A protein surface that mixes hydrocarbon with charge sets a binder two tasks at once. Nonpolar groups must fit closely enough to exclude water, while charged groups must either stay hydrated or find partners. The MGS-like domain of the carbamoyl phosphate synthase large chain from Rubrobacter xylanophilus posed this problem at a largely helical site, where leucines and alanines lay among arginines and acidic residues.

The target sequence was: QRLPESGRVYVSVADRDKRAAVLIARGFADLGFEVLASEGTAGVLRNNGLPAAVVPKIGEGGEDVLGLIERGGVDLIVNTPWGRGSRTDGYLIRRKALMHRVPCITTLAGAAAALQGIEARIRGETRRVHSLQDLYAART

The starting design, a 65-residue minibinder, was: MSEELEKLIRKLREKYPGFKKELQELLEEVKRRDGLEDVIAALMLIARDLRSEEIRREIINAVNS

A model of the two together, with the target as the first chain:
């Protein structure tokens, strides 16, 4: 699966990983992603000054993350399976993401690597555009 | 490895008070020896946030010790 360079990222991490969720979400927000999260994760993010849109838990009414995946409303998922909460929800999310070809990162190490890789591509693209702009400016 | 990670975390906790809470929690995780991979990933995320290649190399060195 190719990692997107922009769009919407759904962040769902285990309770023990809530500290890392802030760093992950800040990283993706810095890269221009819109952050989506469950209520509990969104609360932690907001308490740390990070905007996050709340996505209802599966089965609680309204459009949940499964619905978002189905309609192409989420571009990247960060979901760590070893947390408190429903293991069944994590499985459903990962399976739906696979069916709809939404990349799903399941470890903190994977999230760190993804941020580094996406940032490197964005910085390369930004520098290429800047270099072309420099060339055009020199010709004027 | 866990002793070297603990040493690094204590050093970073003193040097970067803005991460004191996070680094204290990681120190407790290393002492429990529960999910050292998660501790390493969290430290890499902190290094990224600080934009520090030096910290990144220190993490790698601690892992390989």
């Amino acid at each position: 699966q190719r990692l997107p360079e922009s769009g919407r990222v759904y962040v769902s991490v285990a309770d023990r990983d809530k500290r890392a969720a802030v760093l992950i979400a800040r990283g993706f927000a810095d890269l221009g992603f819109e952050v989506l999260a469950s209520e509990g994760t969104a609360g932690v993010l907001r308490n740390n000054g990070l905007p996050a849109a709340v996505v209802p838990k599966i089965g609680e009414g309204g459009e949940d993350v499964l619905g978002l995946i189905e309609r192409g409303g989420v571009d990247l998922i960060v979901n760590t399976p070893w947390g408190r909460g429903s293991r069944t929800d994590g499985y459903l999310i990962r399976r739906k993401a696979l069916m709809h070809r939404v990349p799903c990162i399941t470890t903190l190490a994977g999230a760190a690597a993804a941020l580094q890789g996406i940032e490197a591509r964005i910085r390369g693209e930004t520098r290429r555009v800047h270099s072309l702009q420099d060339l055009y400016a020199a010709r004027t | 490895m866990s002793e070297e990670l603990e040493k690094l975390i204590r050093k970073l906790r003193e040097k970067y008070p803005g991460f004191k809470k996070e680094l204290q929690e990681l120190l407790e995780e290393v002492k429990r020896r529960d999910g050292l991979e998660d501790v390493i990933a969290a430290l890499m995320l902190i290094a990224r946030d600080l934009r520090s290649e030096e910290i990144r190399r220190e993490i790698i060195n601690a892992v390989n010790s």

Every structure and every effect on binding described here was a computational prediction, not a measurement. At each step, a script made substitutions in the best design so far, called the baseline, and the variant was compared with it. The first baseline was the starting design, which could not be placed on the target with confidence.

In step 1, given F19I and L26Q, predicted binding dropped. A binder loop lost an aromatic ring, and a leucine in helix 2 became a polar amide. Either substitution might have removed useful nonpolar packing, but neither design had a reliable position on the target, so the cause could not be traced. The pair was discarded.

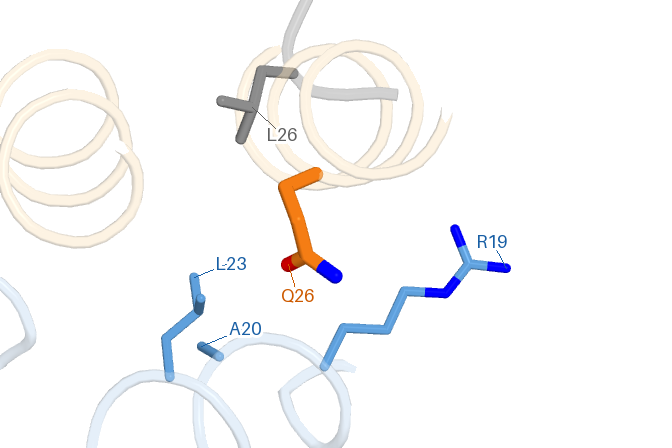
L26Q is shown with the old binder laid onto the new pose, with the old side chain in gray, the new one in orange and target residues R19, A20 and L23 in blue. Dashes in these pictures mark polar contacts in a single prediction; a bond that most other predictions lack is treated as absent in the text.

With I46V and R48N in step 2, the binder was expected to bind less tightly. Both substitutions shortened side chains in its helix 3, and the second also removed a positive charge. The docking remained uncertain, which left no dependable contacts to explain the loss, and the baseline stood.

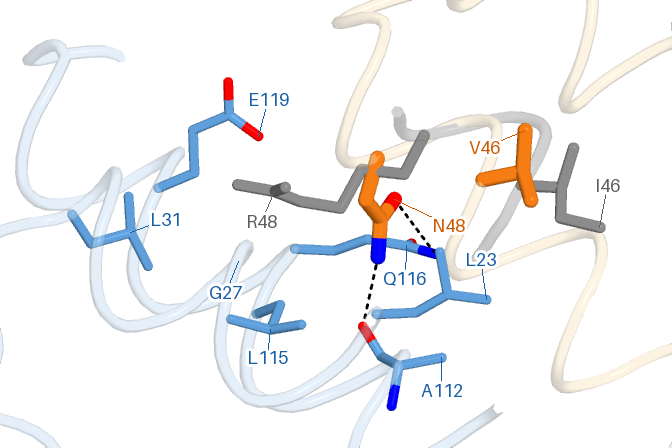
R48N and I46V are shown with target residues L23, G27, L31, A112, L115, Q116 and E119.

When R56T was present, in step 3, the binder's modelled hold on the target stayed about the same. The threonine, which replaced a long cationic side chain in helix 4, made no consistent contact with the target. This suggested a position outside the interface, and the substitution was not kept.

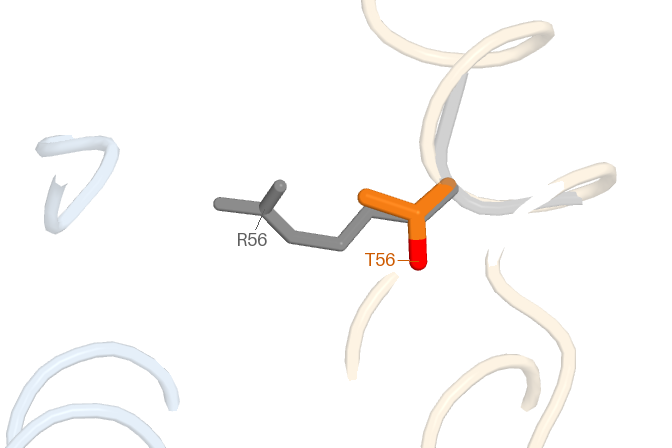
R56T is shown with the old binder laid onto the new pose and no target residue near enough to draw.

Once R13A was introduced in step 4, the design became a weaker binder by prediction. Alanine generally suits a helix, but here it removed a charge and most of a side chain from helix 1. No trustworthy contacts accounted for the result, and the arginine was retained.

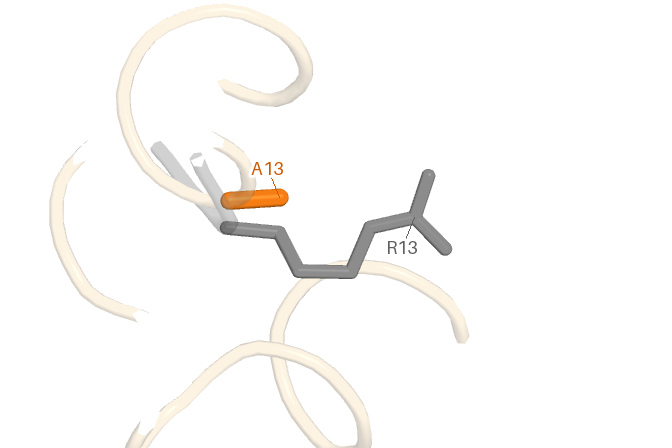
R13A is shown with no target residue close enough to appear.

In step 5, computed binding stayed about level given D34E. This substitution in binder helix 3 preserved the carboxylate and extended its reach by a methylene group. The complex was still poorly defined, and the baseline did not change.

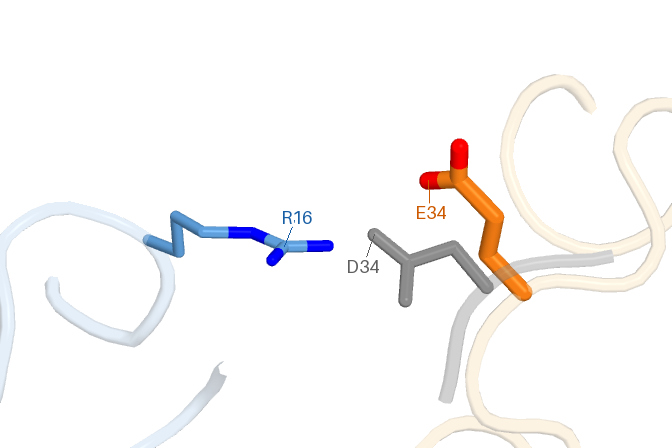
D34E is shown with target residue R16.

With E25N in step 6, the binder was expected to bind about as tightly as before. A shorter, neutral amide replaced an acid in helix 2 and found no lasting partner on the target. The charge appeared to matter little in this background, and the substitution was set aside.

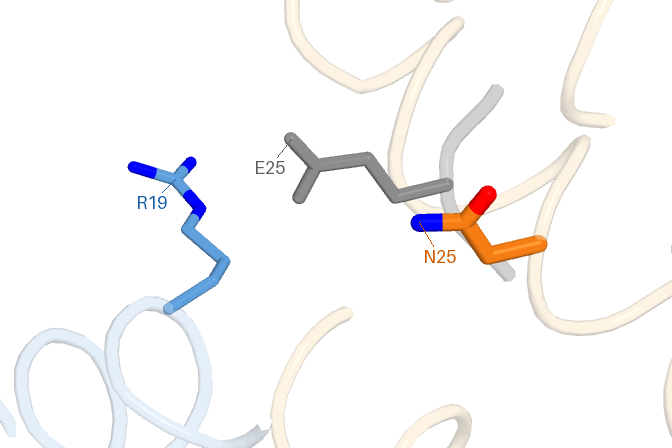
E25N is shown with target residue R19.

Step 7 combined E29A and D49K, and with both present the binder's hold was predicted to loosen. The first removed a negative charge from helix 2, and the second reversed one in helix 3. A more positive binder might have been less suited to the target's arginines, but there was no credible docking to support this. Neither was kept.

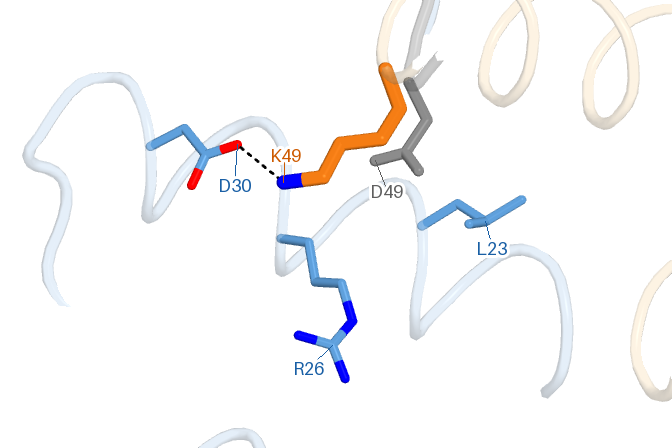
D49K is shown with target residues L23, R26 and D30.

Once E29A was introduced alone, in step 8, the modelled binder became neither appreciably tighter nor weaker. The alanine did not engage the target in any steady way and was not carried forward. The comparison implied that the preceding loss had come from D49K, either by itself or through the combination.

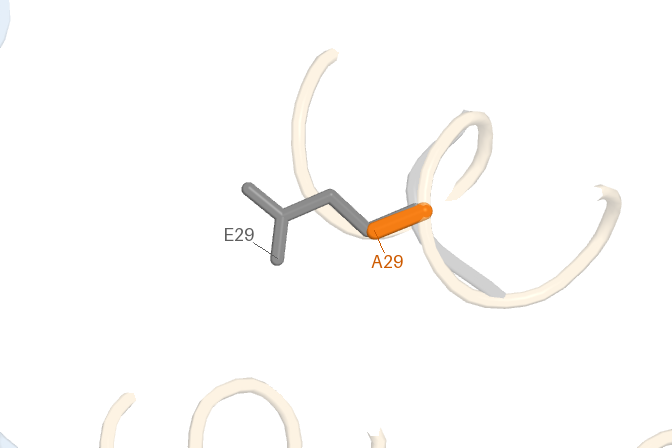
E29A is shown with the old binder superimposed on the new pose and no target residue within drawing range.

In step 9, given D38L and A41V, predicted binding fell. Both substitutions made binder helix 3 more hydrophobic, one by removing a carboxylate and the other by enlarging a methyl group into a branched side chain. Added hydrocarbon generally helps only where it fits, but the uncertain placement could not show which change was responsible. The starting design remained the baseline.

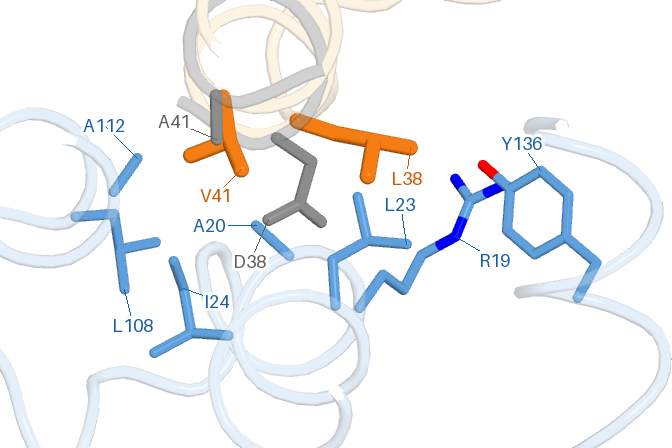
A41V and D38L are shown with the old binder laid onto the new pose, among target residues including A20, L23, I24, L108 and A112.

With A41G in step 10, the binder was expected to bind more tightly. It now took up a defined position, in which G41 of helix 3 just grazed target residues L108, A109 and A112. Glycine usually costs a helix some stability, so the likely compensation was steric: without the methyl group, the helix could lie closer to the target. This reading also fitted the earlier loss with valine here, although that variant had included D38L. A41G entered the baseline.

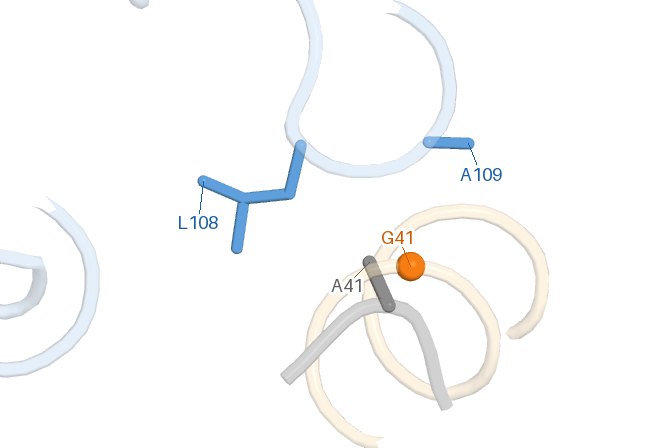
A41G is shown with target residues L108 and A109.

When E22D and E29R were added in step 11, the binder's predicted hold tightened. Both lay in helix 2. Binder D22 rested against target R19 and formed a salt bridge with it, as the glutamate had done. Binder E29 had lacked a regular partner, whereas R29 came close to target R16, an approach of like charges that would ordinarily be unfavorable. These contacts did not explain the gain, and neither substitution could be credited alone. Both were carried forward.

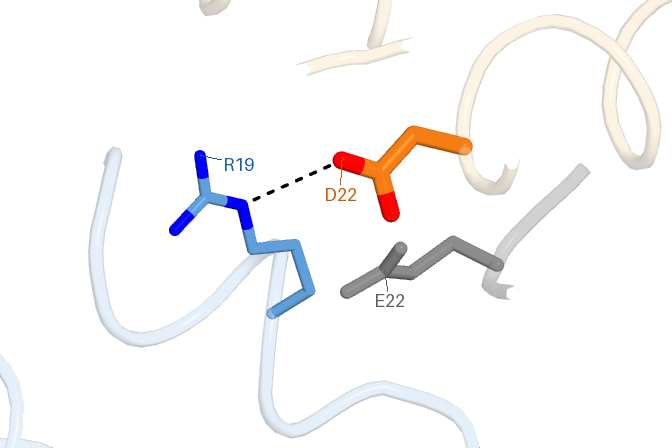
E22D is shown with target residue R19.

Once G35E was introduced in step 12, the design became a tighter binder in the calculation. The glycine, in helix 3, had made no sustained contact, but the glutamate reached target R16 and formed a salt bridge. That pairing probably supplied the gain, perhaps aided by glutamate's greater preference for helices. Elsewhere, binder K21 came to lie against target R19 despite their shared positive charge. G35E joined the baseline.

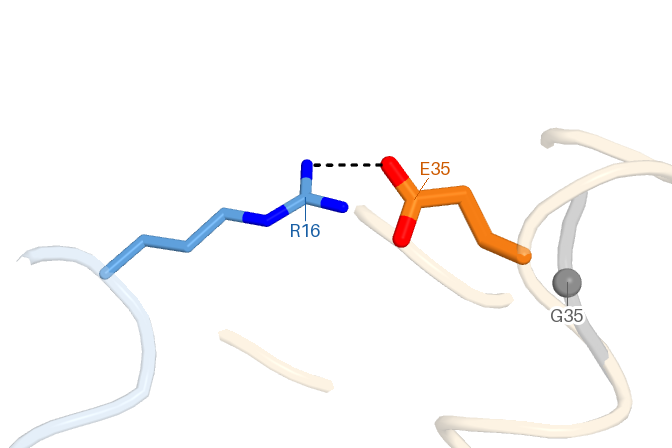
G35E is shown with target residue R16.

In step 13, given D22L, predicted binding rose sharply. Binder position 22 gave up its salt bridge with target R19, and the leucine packed against that arginine instead. Binder E25 took over the ionic pairing with R19, while binder R29 and D38 gained hydrogen bonds to the backbone of target R16 and L108, respectively.

An arginine offers a hydrocarbon stem as well as a charged tip. The large gain plausibly arose because leucine supplied nonpolar contact while a glutamate one helical turn away satisfied the charge, letting the rest of the interface settle. This variant became the baseline.

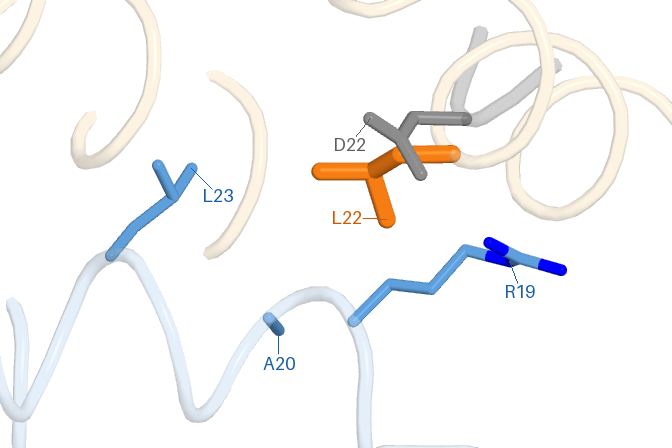
D22L is shown with target residues R19, A20 and L23.

With F19H in step 14, the binder was expected to bind roughly as tightly. The phenylalanine in the binder's loop had leaned on target L23, and the histidine did likewise. A smaller, more polar ring apparently served this contact about equally well. Since it brought no advantage, F19 stayed.

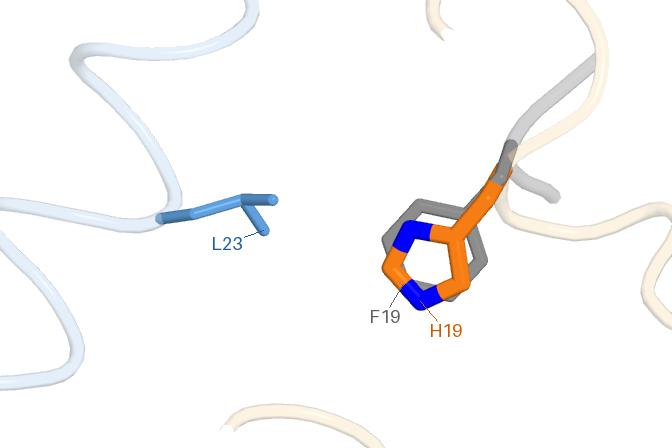
F19H is shown with target residue L23.

Step 15 paired K21D with R29E, and the binder's hold was predicted to loosen greatly. Both turned positive charges in helix 2 negative. Binder D21 lost the contact that lysine had made with target R19. In the baseline, binder R29 had packed against target R16, hydrogen-bonded to its backbone and formed a salt bridge with target D17, whereas E29 made a hydrogen bond to target W82.

The binder shifted, bringing its L22 and L26 onto W82 and its E25 near the like charge of target D17. The salt bridges from binder E25 to target R19 and from binder E35 to target R16 disappeared, as did a hydrogen bond from binder D38 to the backbone of target A109. Relieving apparent repulsions thus seemed to have cost a wider network, although the share of each substitution was unknown. Both were rejected.

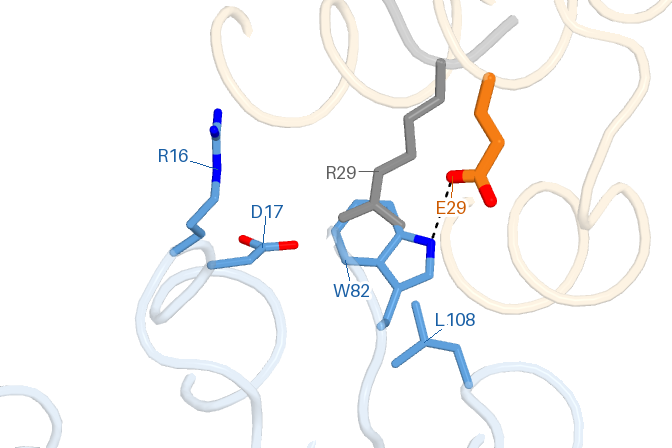
R29E is shown with target residues R16, D17, W82 and L108.

Once L22F and L45I were introduced in step 16, the design became a weaker binder as modelled. Binder F22 extended its packing beyond target R19 to A20, L23 and W82. In helix 3, I45 kept contact with target L23 and A112 but exchanged I24 for A111 and L115. Binder R29 also met W82, while binder K21 left target R19 and binder E25 lost its salt bridge there. The broader packing may not have repaid that loss, or the β-branched isoleucine may have fitted less well. Both leucines were retained.

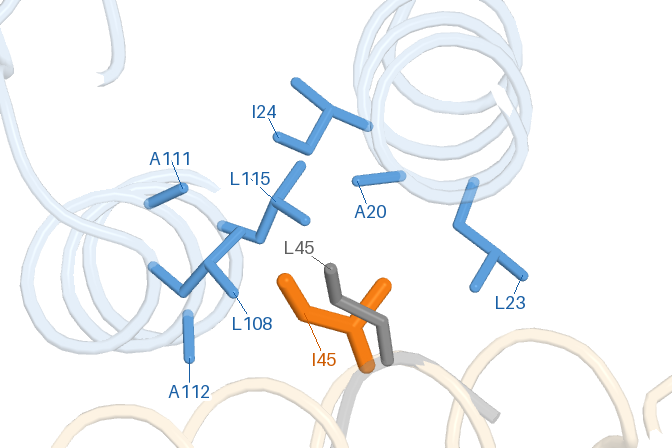
L45I is shown with target residues A20, L23, I24, L108, A111, A112 and L115.

In step 17, given R48F, computed binding stayed about level. The arginine in binder helix 3 had lain against target L115 and formed a salt bridge with target E119, and the phenylalanine packed against both of these and Q116. The binder moved, so that its L45 reached target L108. However, its D38 lost the backbone hydrogen bonds to target L108 and A109 and approached the like-charged target D17, and its R51 lost a salt bridge with target D30. New packing seemed to have roughly offset the polar losses, and R48 was kept.

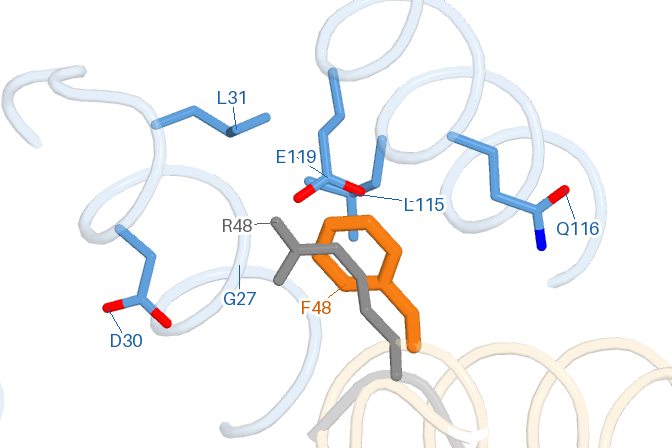
R48F is shown with target residues G27, D30, L31, L115, Q116 and E119.

With E35I in step 18, the binder was expected to bind less tightly. The salt bridge to target R16 vanished, and the isoleucine found no stable contact in its place. Binder D38 also lost its hydrogen bonds to the backbone of target L108 and A109. Because glutamate had now outperformed both glycine and isoleucine, its charge was the probable asset, and E35 remained.

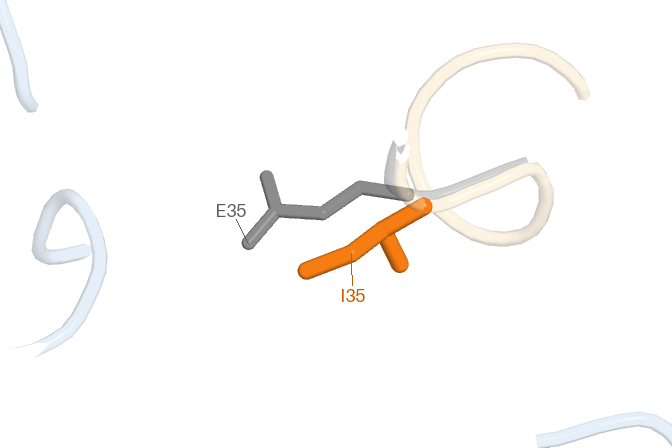
E35I is shown with the old binder overlaid on the new pose and no target residue near enough to include.

When A42V was present, in step 19, the binder's predicted hold tightened. The alanine in helix 3 had only brushed target L108, whereas valine packed against both L108 and A20 of the target. The added methyl groups presumably filled a small nonpolar gap, gaining enough to outweigh valine's lower helix propensity. The substitution was accepted.

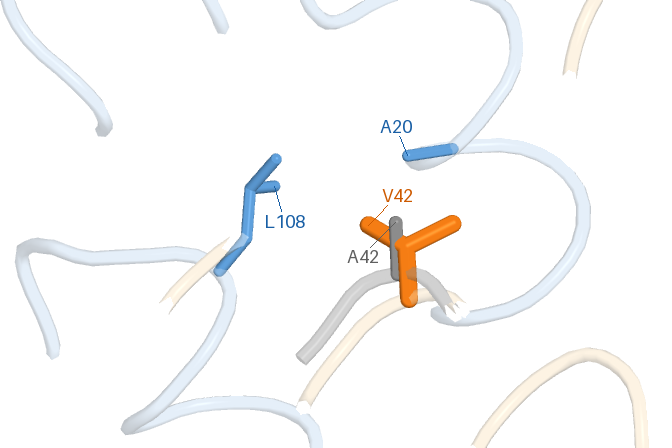
A42V is shown with target residues A20 and L108.

The best design overall carried E22L (reached by way of aspartate), E29R, G35E, A41G and A42V. It was predicted to bind far better than the starting design, through a confidently modelled interface.

Its sequence was: MSEELEKLIRKLREKYPGFKKLLQELLERVKRRDELEDVIGVLMLIARDLRSEEIRREIINAVNS

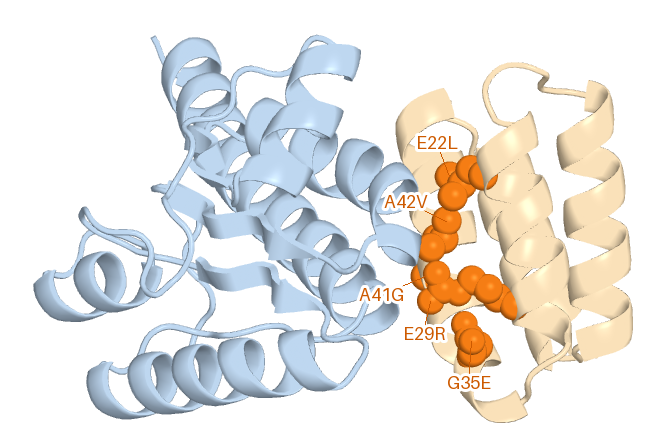
The whole final complex is shown with the target in pale blue, the binder in pale orange and the side chains that differ from the start as orange spheres.

For this target, the predictions favored a closely fitted nonpolar center on binder helix 3. Glycine suited position 41, facing target L108, A109 and A112, while valine suited position 42, against target A20 and L108. Adjacent positions therefore called for opposite changes in size. Binder L45 covered target L23, I24 and A112, and a ring at binder position 19, either phenylalanine or histidine, also lay on L23. At binder position 22, leucine was strongly preferred to aspartate for contact with target R19.

Around that center, the favored design matched the target's polar groups individually. Binder E25, E35 and D49 paired with target R19, R16 and R26, respectively. Binder R29 paired with target D17, binder R48 paired with target D30 and E119, and binder D38 hydrogen-bonded to the backbone of target L108 and A109.

The predictions argued against replacing the acid at binder position 35 with isoleucine and, less directly, against lysine at 49. They also disfavored several pairs whose members were not tested separately, among them D38L with A41V, L22F with L45I and, most strongly, acids at both 21 and 29. On the whole they favored hydrocarbon sized to the available space, placed so that the surrounding salt bridges and backbone hydrogen bonds could still form.